Biochemist: The target is a UspA domain protein from Halobacteria: MYDRILLPTDGSDGTQTAVEQAIEHAKTYDAELHVLHVVDQSVVDLTATPATGGIAADVLREQFDDEGQTLVETVAAQATQAGVPTTTEVVDYGHPHEKITSYATDHGIDLIVLGTHGRSGIDRHLLGSVAEKVIRTAEVPVLVVQLAE

The starting nanobody is: EVQLVESGGGLVEAGGSLRLSCVASGLVSSIRSMAWFRQVPGQEREFVSHIMLLLGITYYADSVKGRFTISRDNAKNAMYLQMNELKPDDTAVYYCAAPRRPSPNFTKVSLYAFWGQGTQVTVSS

Structural biologist: Every structure and every effect on binding here is computed, not measured.

Biochemist: Numbering each chain sequentially, the first candidate has glutamine in place of Tyr59, a binder CDR2 residue resting against target Thr74. What happens?

Structural biologist: The edit is predicted to be damaging. No reliable pose emerges, perhaps because a flexible amide cannot replace the ring's broad packing surface.

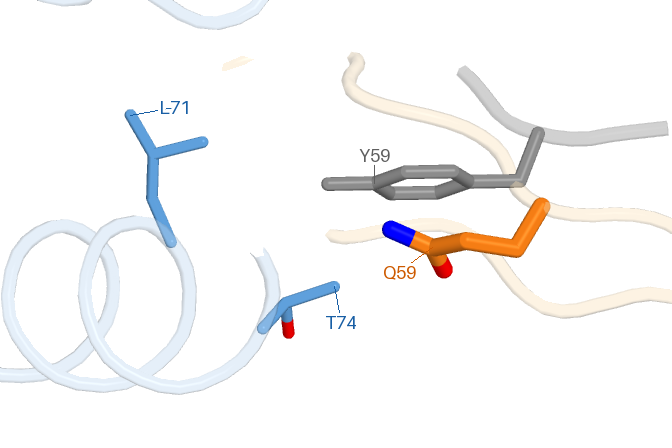
Glutamine (orange) in place of Tyr59 (gray), with target Leu71 and Thr74 (blue). The close-ups each come from a single predicted structure, whose polar contacts are dashed; the discussion ignores those that don't recur across predictions.

Biochemist: What about valine in place of Leu54? This CDR2 leucine meets the target's helical Gln63, Phe64 and Glu67, and its backbone hydrogen-bonds to Glu67.

Structural biologist: That is computed to be strongly unfavorable, and the binder's placement becomes uncertain. Valine probably lacks the reach to span those residues.

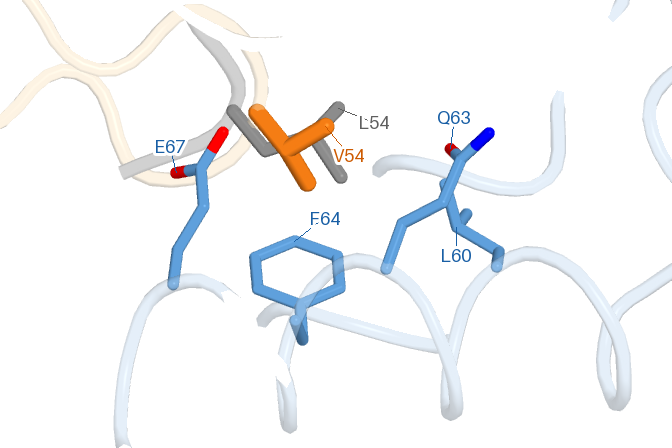
Valine in place of Leu54, near target Gln63, Phe64 and Glu67.

Biochemist: And isoleucine in place of Pro104, where CDR3 lies against target Glu73?

Structural biologist: It is predicted to be damaging. There is no dependable complex to inspect, but proline's rigidity may help shape the loop.

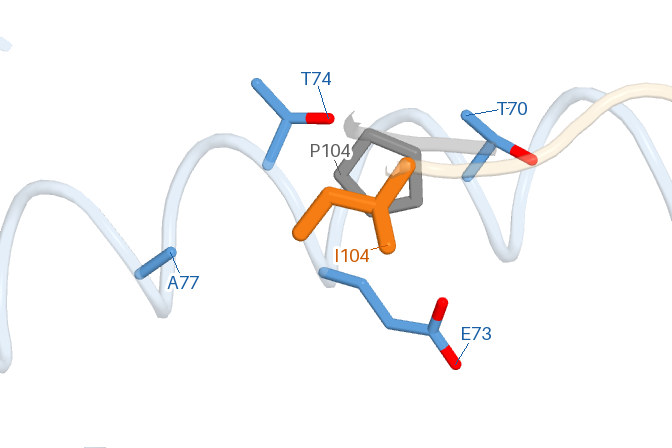
Isoleucine in place of Pro104, near target Glu73 and Thr74.

Biochemist: CDR2 contacts target Glu67 and Thr70 through a methionine. How does leucine in place of Met52 fare?

Structural biologist: The edit is predicted to be advantageous and is carried forward. Leucine touches the same two residues, so the contacts alone don't explain the gain.

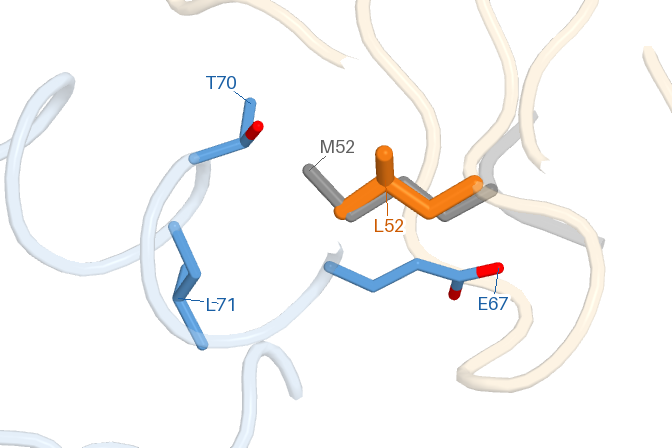
Leucine in place of Met52, near target Glu67, Thr70 and Leu71.

Biochemist: What of proline in place of Arg32? The CDR1 arginine leans on target Gln63 and Asp66, forming a salt bridge with the latter.

Structural biologist: Proline is predicted to be severely damaging. The binder finds no convincing position, plausibly because proline both removes a long polar side chain and constrains the backbone.

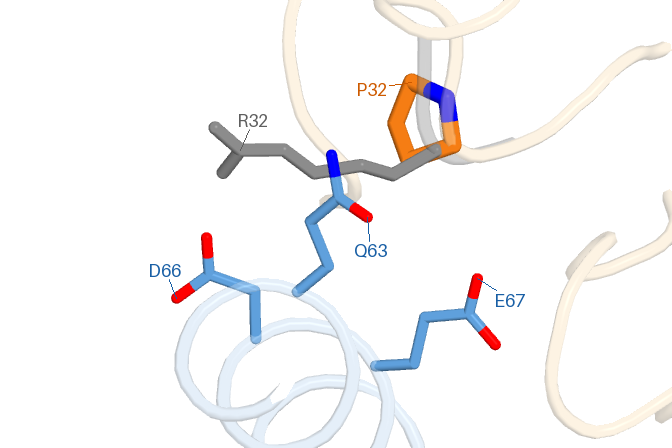
Proline in place of Arg32, near target Gln63 and Asp66.

Biochemist: And leucine in place of Ile57, which sits in CDR2 against target Gly11 and Leu71?

Structural biologist: This is computed to be highly unfavorable, with no trustworthy pose. The two side chains are equal in size, so shape probably matters here.

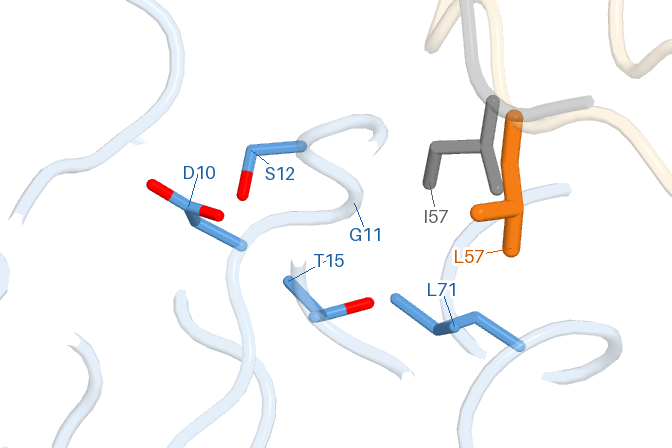
Leucine in place of Ile57, near target Gly11 and Leu71.

Biochemist: How about threonine in place of Ile57, starting from those same contacts?

Structural biologist: Threonine is computed to be favorable and joins the best design so far. It gives up target Leu71 but still touches Gly11, in a loop, and hydrogen-bonds to its backbone. Keeping isoleucine's beta branch while adding a hydroxyl likely suits that loop.

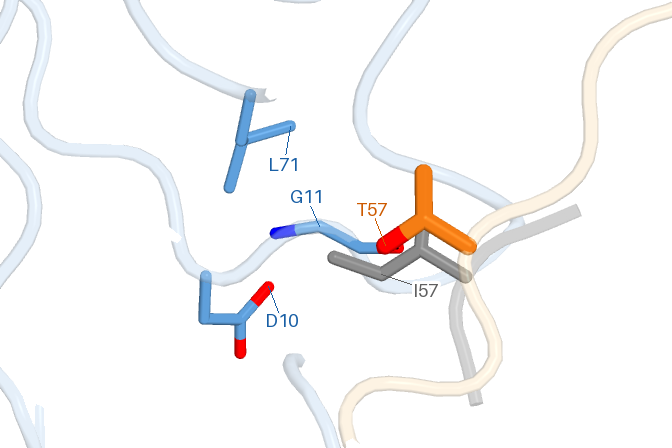
Threonine in place of Ile57, near target Asp10, Gly11 and Leu71.

Biochemist: The next candidate pairs isoleucine in place of Leu54 with alanine in place of Ser103. The leucine covers target Gln63, Phe64 and Glu67, while the CDR3 serine's backbone bonds to target Thr70.

Structural biologist: Together they are predicted to be very damaging. Ile54 loses Gln63, and Ala103 only grazes Thr70, without the hydrogen bond. Either loss could be responsible.

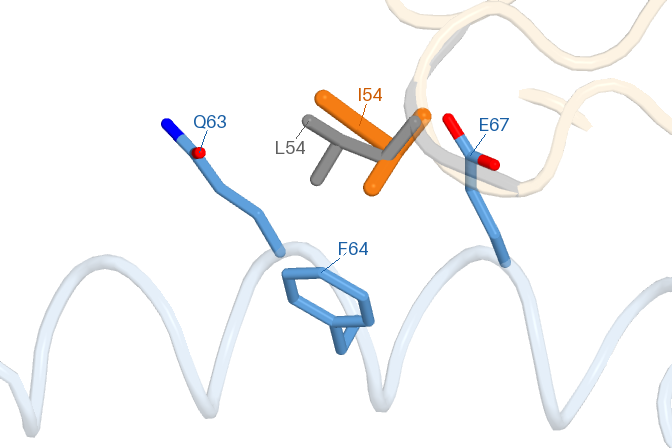
Isoleucine in place of Leu54, near target Gln63, Phe64 and Glu67.

Biochemist: What does asparagine in place of Phe106 do? That CDR3 ring rests on target Thr74.

Structural biologist: It is computed to be strongly unfavorable. Asparagine makes no lasting contact with the target, presumably being too small and polar to stand in for the ring.

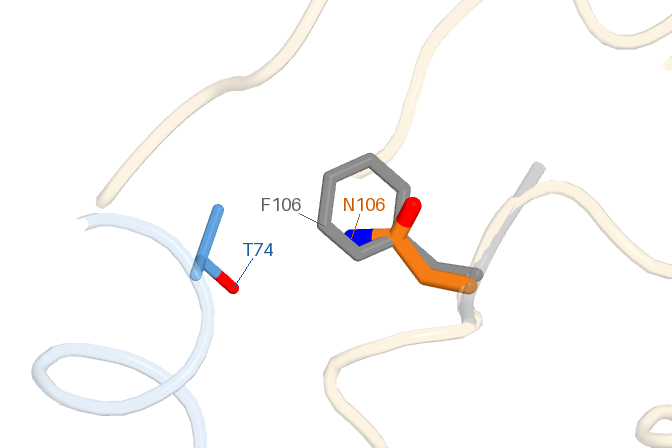
Asparagine in place of Phe106, with target Thr74.

Biochemist: And phenylalanine in place of Leu54, against target Gln63, Phe64 and Glu67?

Structural biologist: The edit is predicted to be damaging. Those contacts and the backbone hydrogen bond persist, and binder Leu55 even gains target Leu71, so the contacts offer no explanation. The ring may simply fit less comfortably.

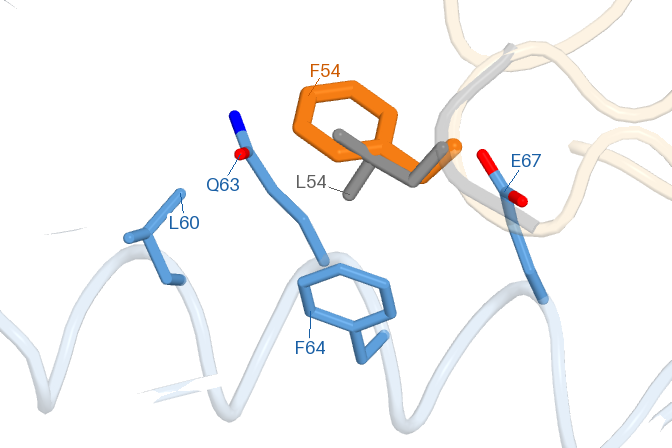
Phenylalanine in place of Leu54, near target Gln63, Phe64 and Glu67.

Biochemist: How does lysine in place of Arg32 fare, given arginine's contacts with target Gln63 and Asp66?

Structural biologist: Lysine is computed to be highly unfavorable. It keeps Gln63 and the salt bridge but no longer packs against Asp66, suggesting that positive charge alone is insufficient.

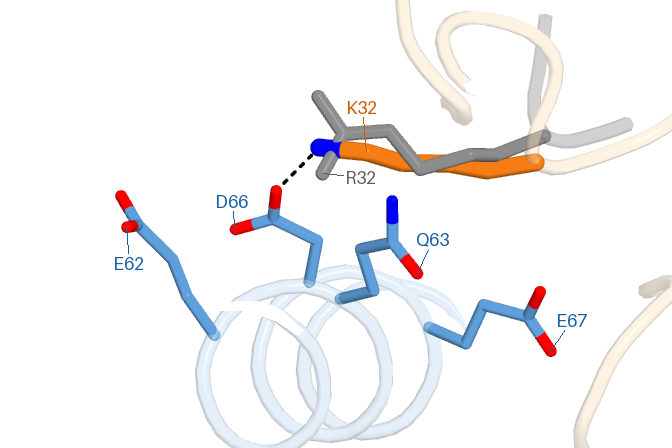
Lysine in place of Arg32, near target Gln63 and Asp66.

Biochemist: What about asparagine in place of Ser29, a CDR1 residue just brushing target Gln63?

Structural biologist: It is predicted to be tolerated, with essentially no change, so serine stays. Asparagine only skims target Ile55 and Gln63, probably too lightly to matter.

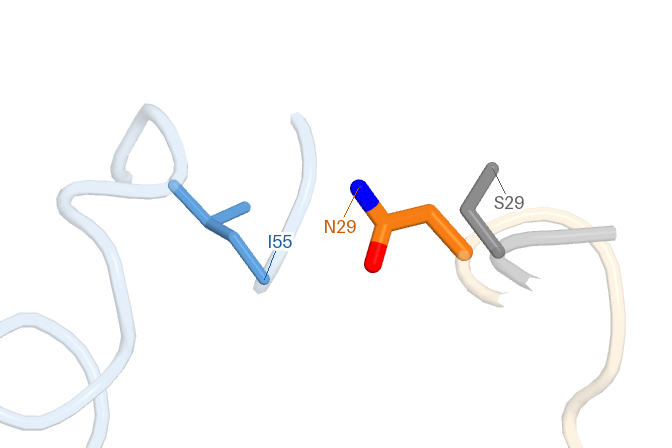
Asparagine in place of Ser29, with target Ile55.

Biochemist: Now take asparagine in place of Arg32 with arginine in place of Leu55. Arg32 engages target Gln63 and Asp66. Leu55, in CDR2, meets target His37, Phe64 and Glu67, and its backbone bonds to Glu67 and Arg119.

Structural biologist: The pair is predicted to be severely damaging and yields no reliable complex. Asparagine may be too short, or arginine may resist a partly nonpolar site; the effects cannot be separated.

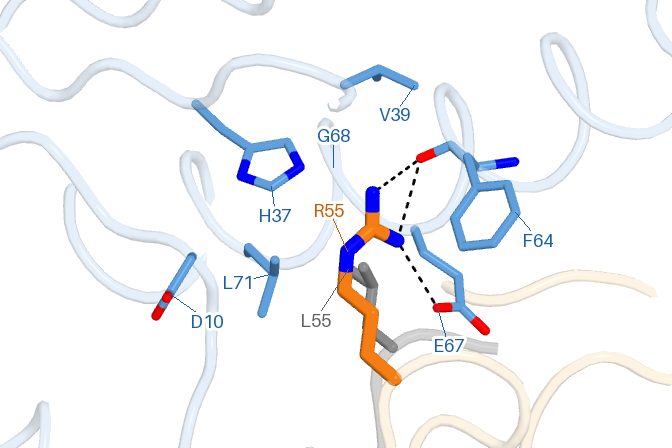
Arginine in place of Leu55, near target His37, Phe64 and Glu67.

Biochemist: And glutamine in place of Arg32 with aspartate in place of Ser103? The arginine has its salt bridge to target Asp66, and the serine its backbone bond to target Thr70.

Structural biologist: This candidate is computed to be favorable, and both edits are kept. Gln32 hydrogen-bonds to Asp66 and lies against target Gln63 and Glu67, while Asp103 retains the Thr70 bond. Binder Leu55 gains target Leu71 and binder Pro102 gains Asp66 and Glu67, though binder Leu53 loses a backbone bond to Glu67. Closer packing along the helix may explain it, but neither edit earns the credit alone.

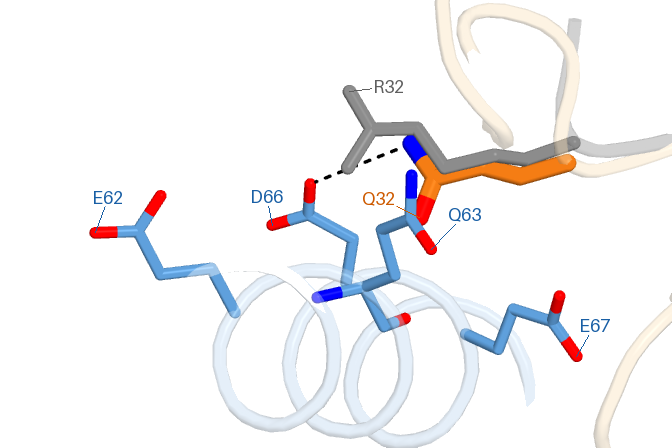
Glutamine in place of Arg32, near target Gln63, Asp66 and Glu67.

Biochemist: In CDR3, what of tyrosine in place of Arg101 plus leucine in place of Phe106? The arginine hardly reaches target Asp66, and the phenylalanine covers target Thr74.

Structural biologist: They are predicted to be very damaging, leaving the pose unresolved. Losing the ring at 106 would fit the earlier asparagine result, but the tyrosine may contribute.

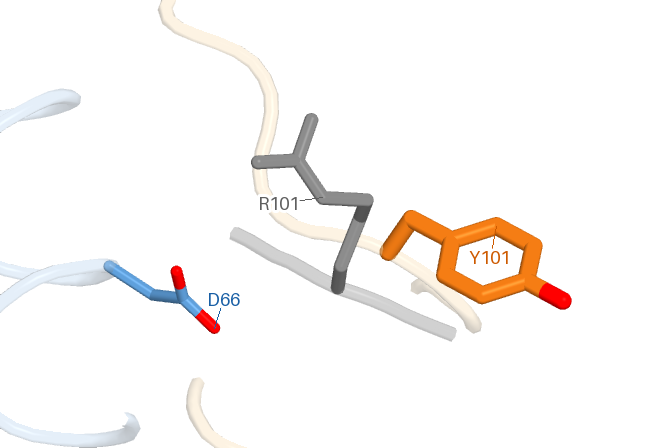
Tyrosine in place of Arg101, laid onto the earlier design's pose, with target Asp66.

Biochemist: How about histidine in place of Leu54 with threonine in place of Phe106? The leucine now touches target Leu60 as well as Gln63, Phe64 and Glu67, and the ring still meets Thr74.

Structural biologist: That combination is computed to be strongly unfavorable, with no credible placement. Both edits make hydrophobic contact residues more polar, and either might weaken packing.

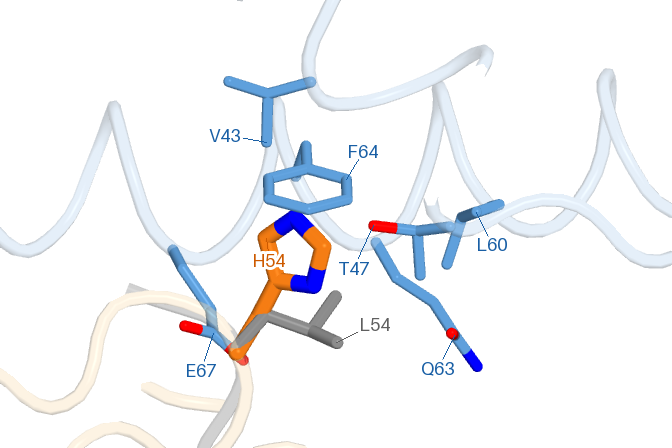
Histidine in place of Leu54, laid onto the earlier design's pose, near target Leu60, Gln63, Phe64 and Glu67.

Biochemist: And methionine in place of Leu52, which contacts target Glu67 and Thr70?

Structural biologist: The reversal is predicted to be neutral, so leucine stays. Methionine adds target Leu71 as binder Leu55 loses it, and binder Gln32 trades its hydrogen bond with target Asp66 for one to the Gln63 backbone. These shifts may cancel, and leucine's earlier advantage seems to depend on its surroundings.

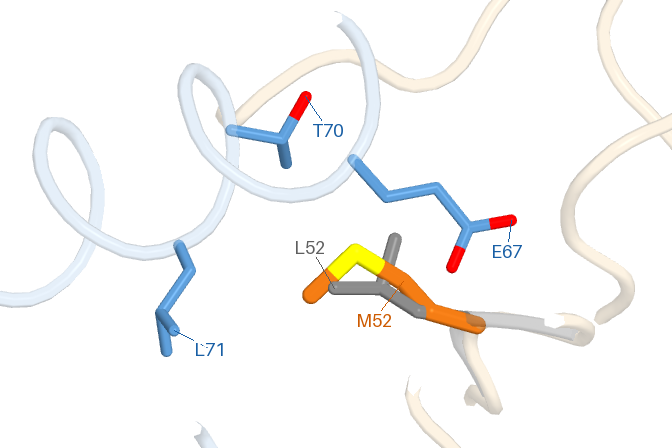
Methionine in place of Leu52, near target Glu67, Thr70 and Leu71.

Biochemist: Which design is best overall?

Structural biologist: The one carrying Gln32, Leu52, Thr57 and Asp103. It is computed to be far more favorable than the start, with a confidently predicted interface: EVQLVESGGGLVEAGGSLRLSCVASGLVSSIQSMAWFRQVPGQEREFVSHILLLLGTTYYADSVKGRFTISRDNAKNAMYLQMNELKPDDTAVYYCAAPRRPDPNFTKVSLYAFWGQGTQVTVSS

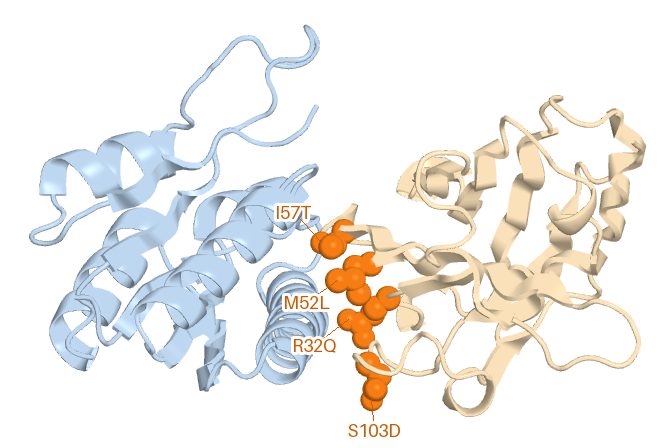
The final complex, with the target pale blue, the binder pale orange and the side chains that differ from the start as orange spheres.

Biochemist: So what does this target want from a binder?

Structural biologist: The predictions favor closely fitted packing along the target's helical surface from Leu60 to Thr74. On the binder, that means leucine at 54 and 55, both with backbone bonds to target Glu67, and leucine or methionine at 52. Aromatic Tyr59 and Phe106 cover target Thr74, while Pro102 and Pro104 also lie against the helix.

Polar contacts complete the fit: threonine at 57 for the target's Gly11 backbone, and glutamine at 32 for target Asp66, in combination with aspartate at 103. The predictions argue against valine or phenylalanine at 54, leucine at 57, proline or lysine at 32, isoleucine at 104, and trading the ring at 59 or 106 for an amide.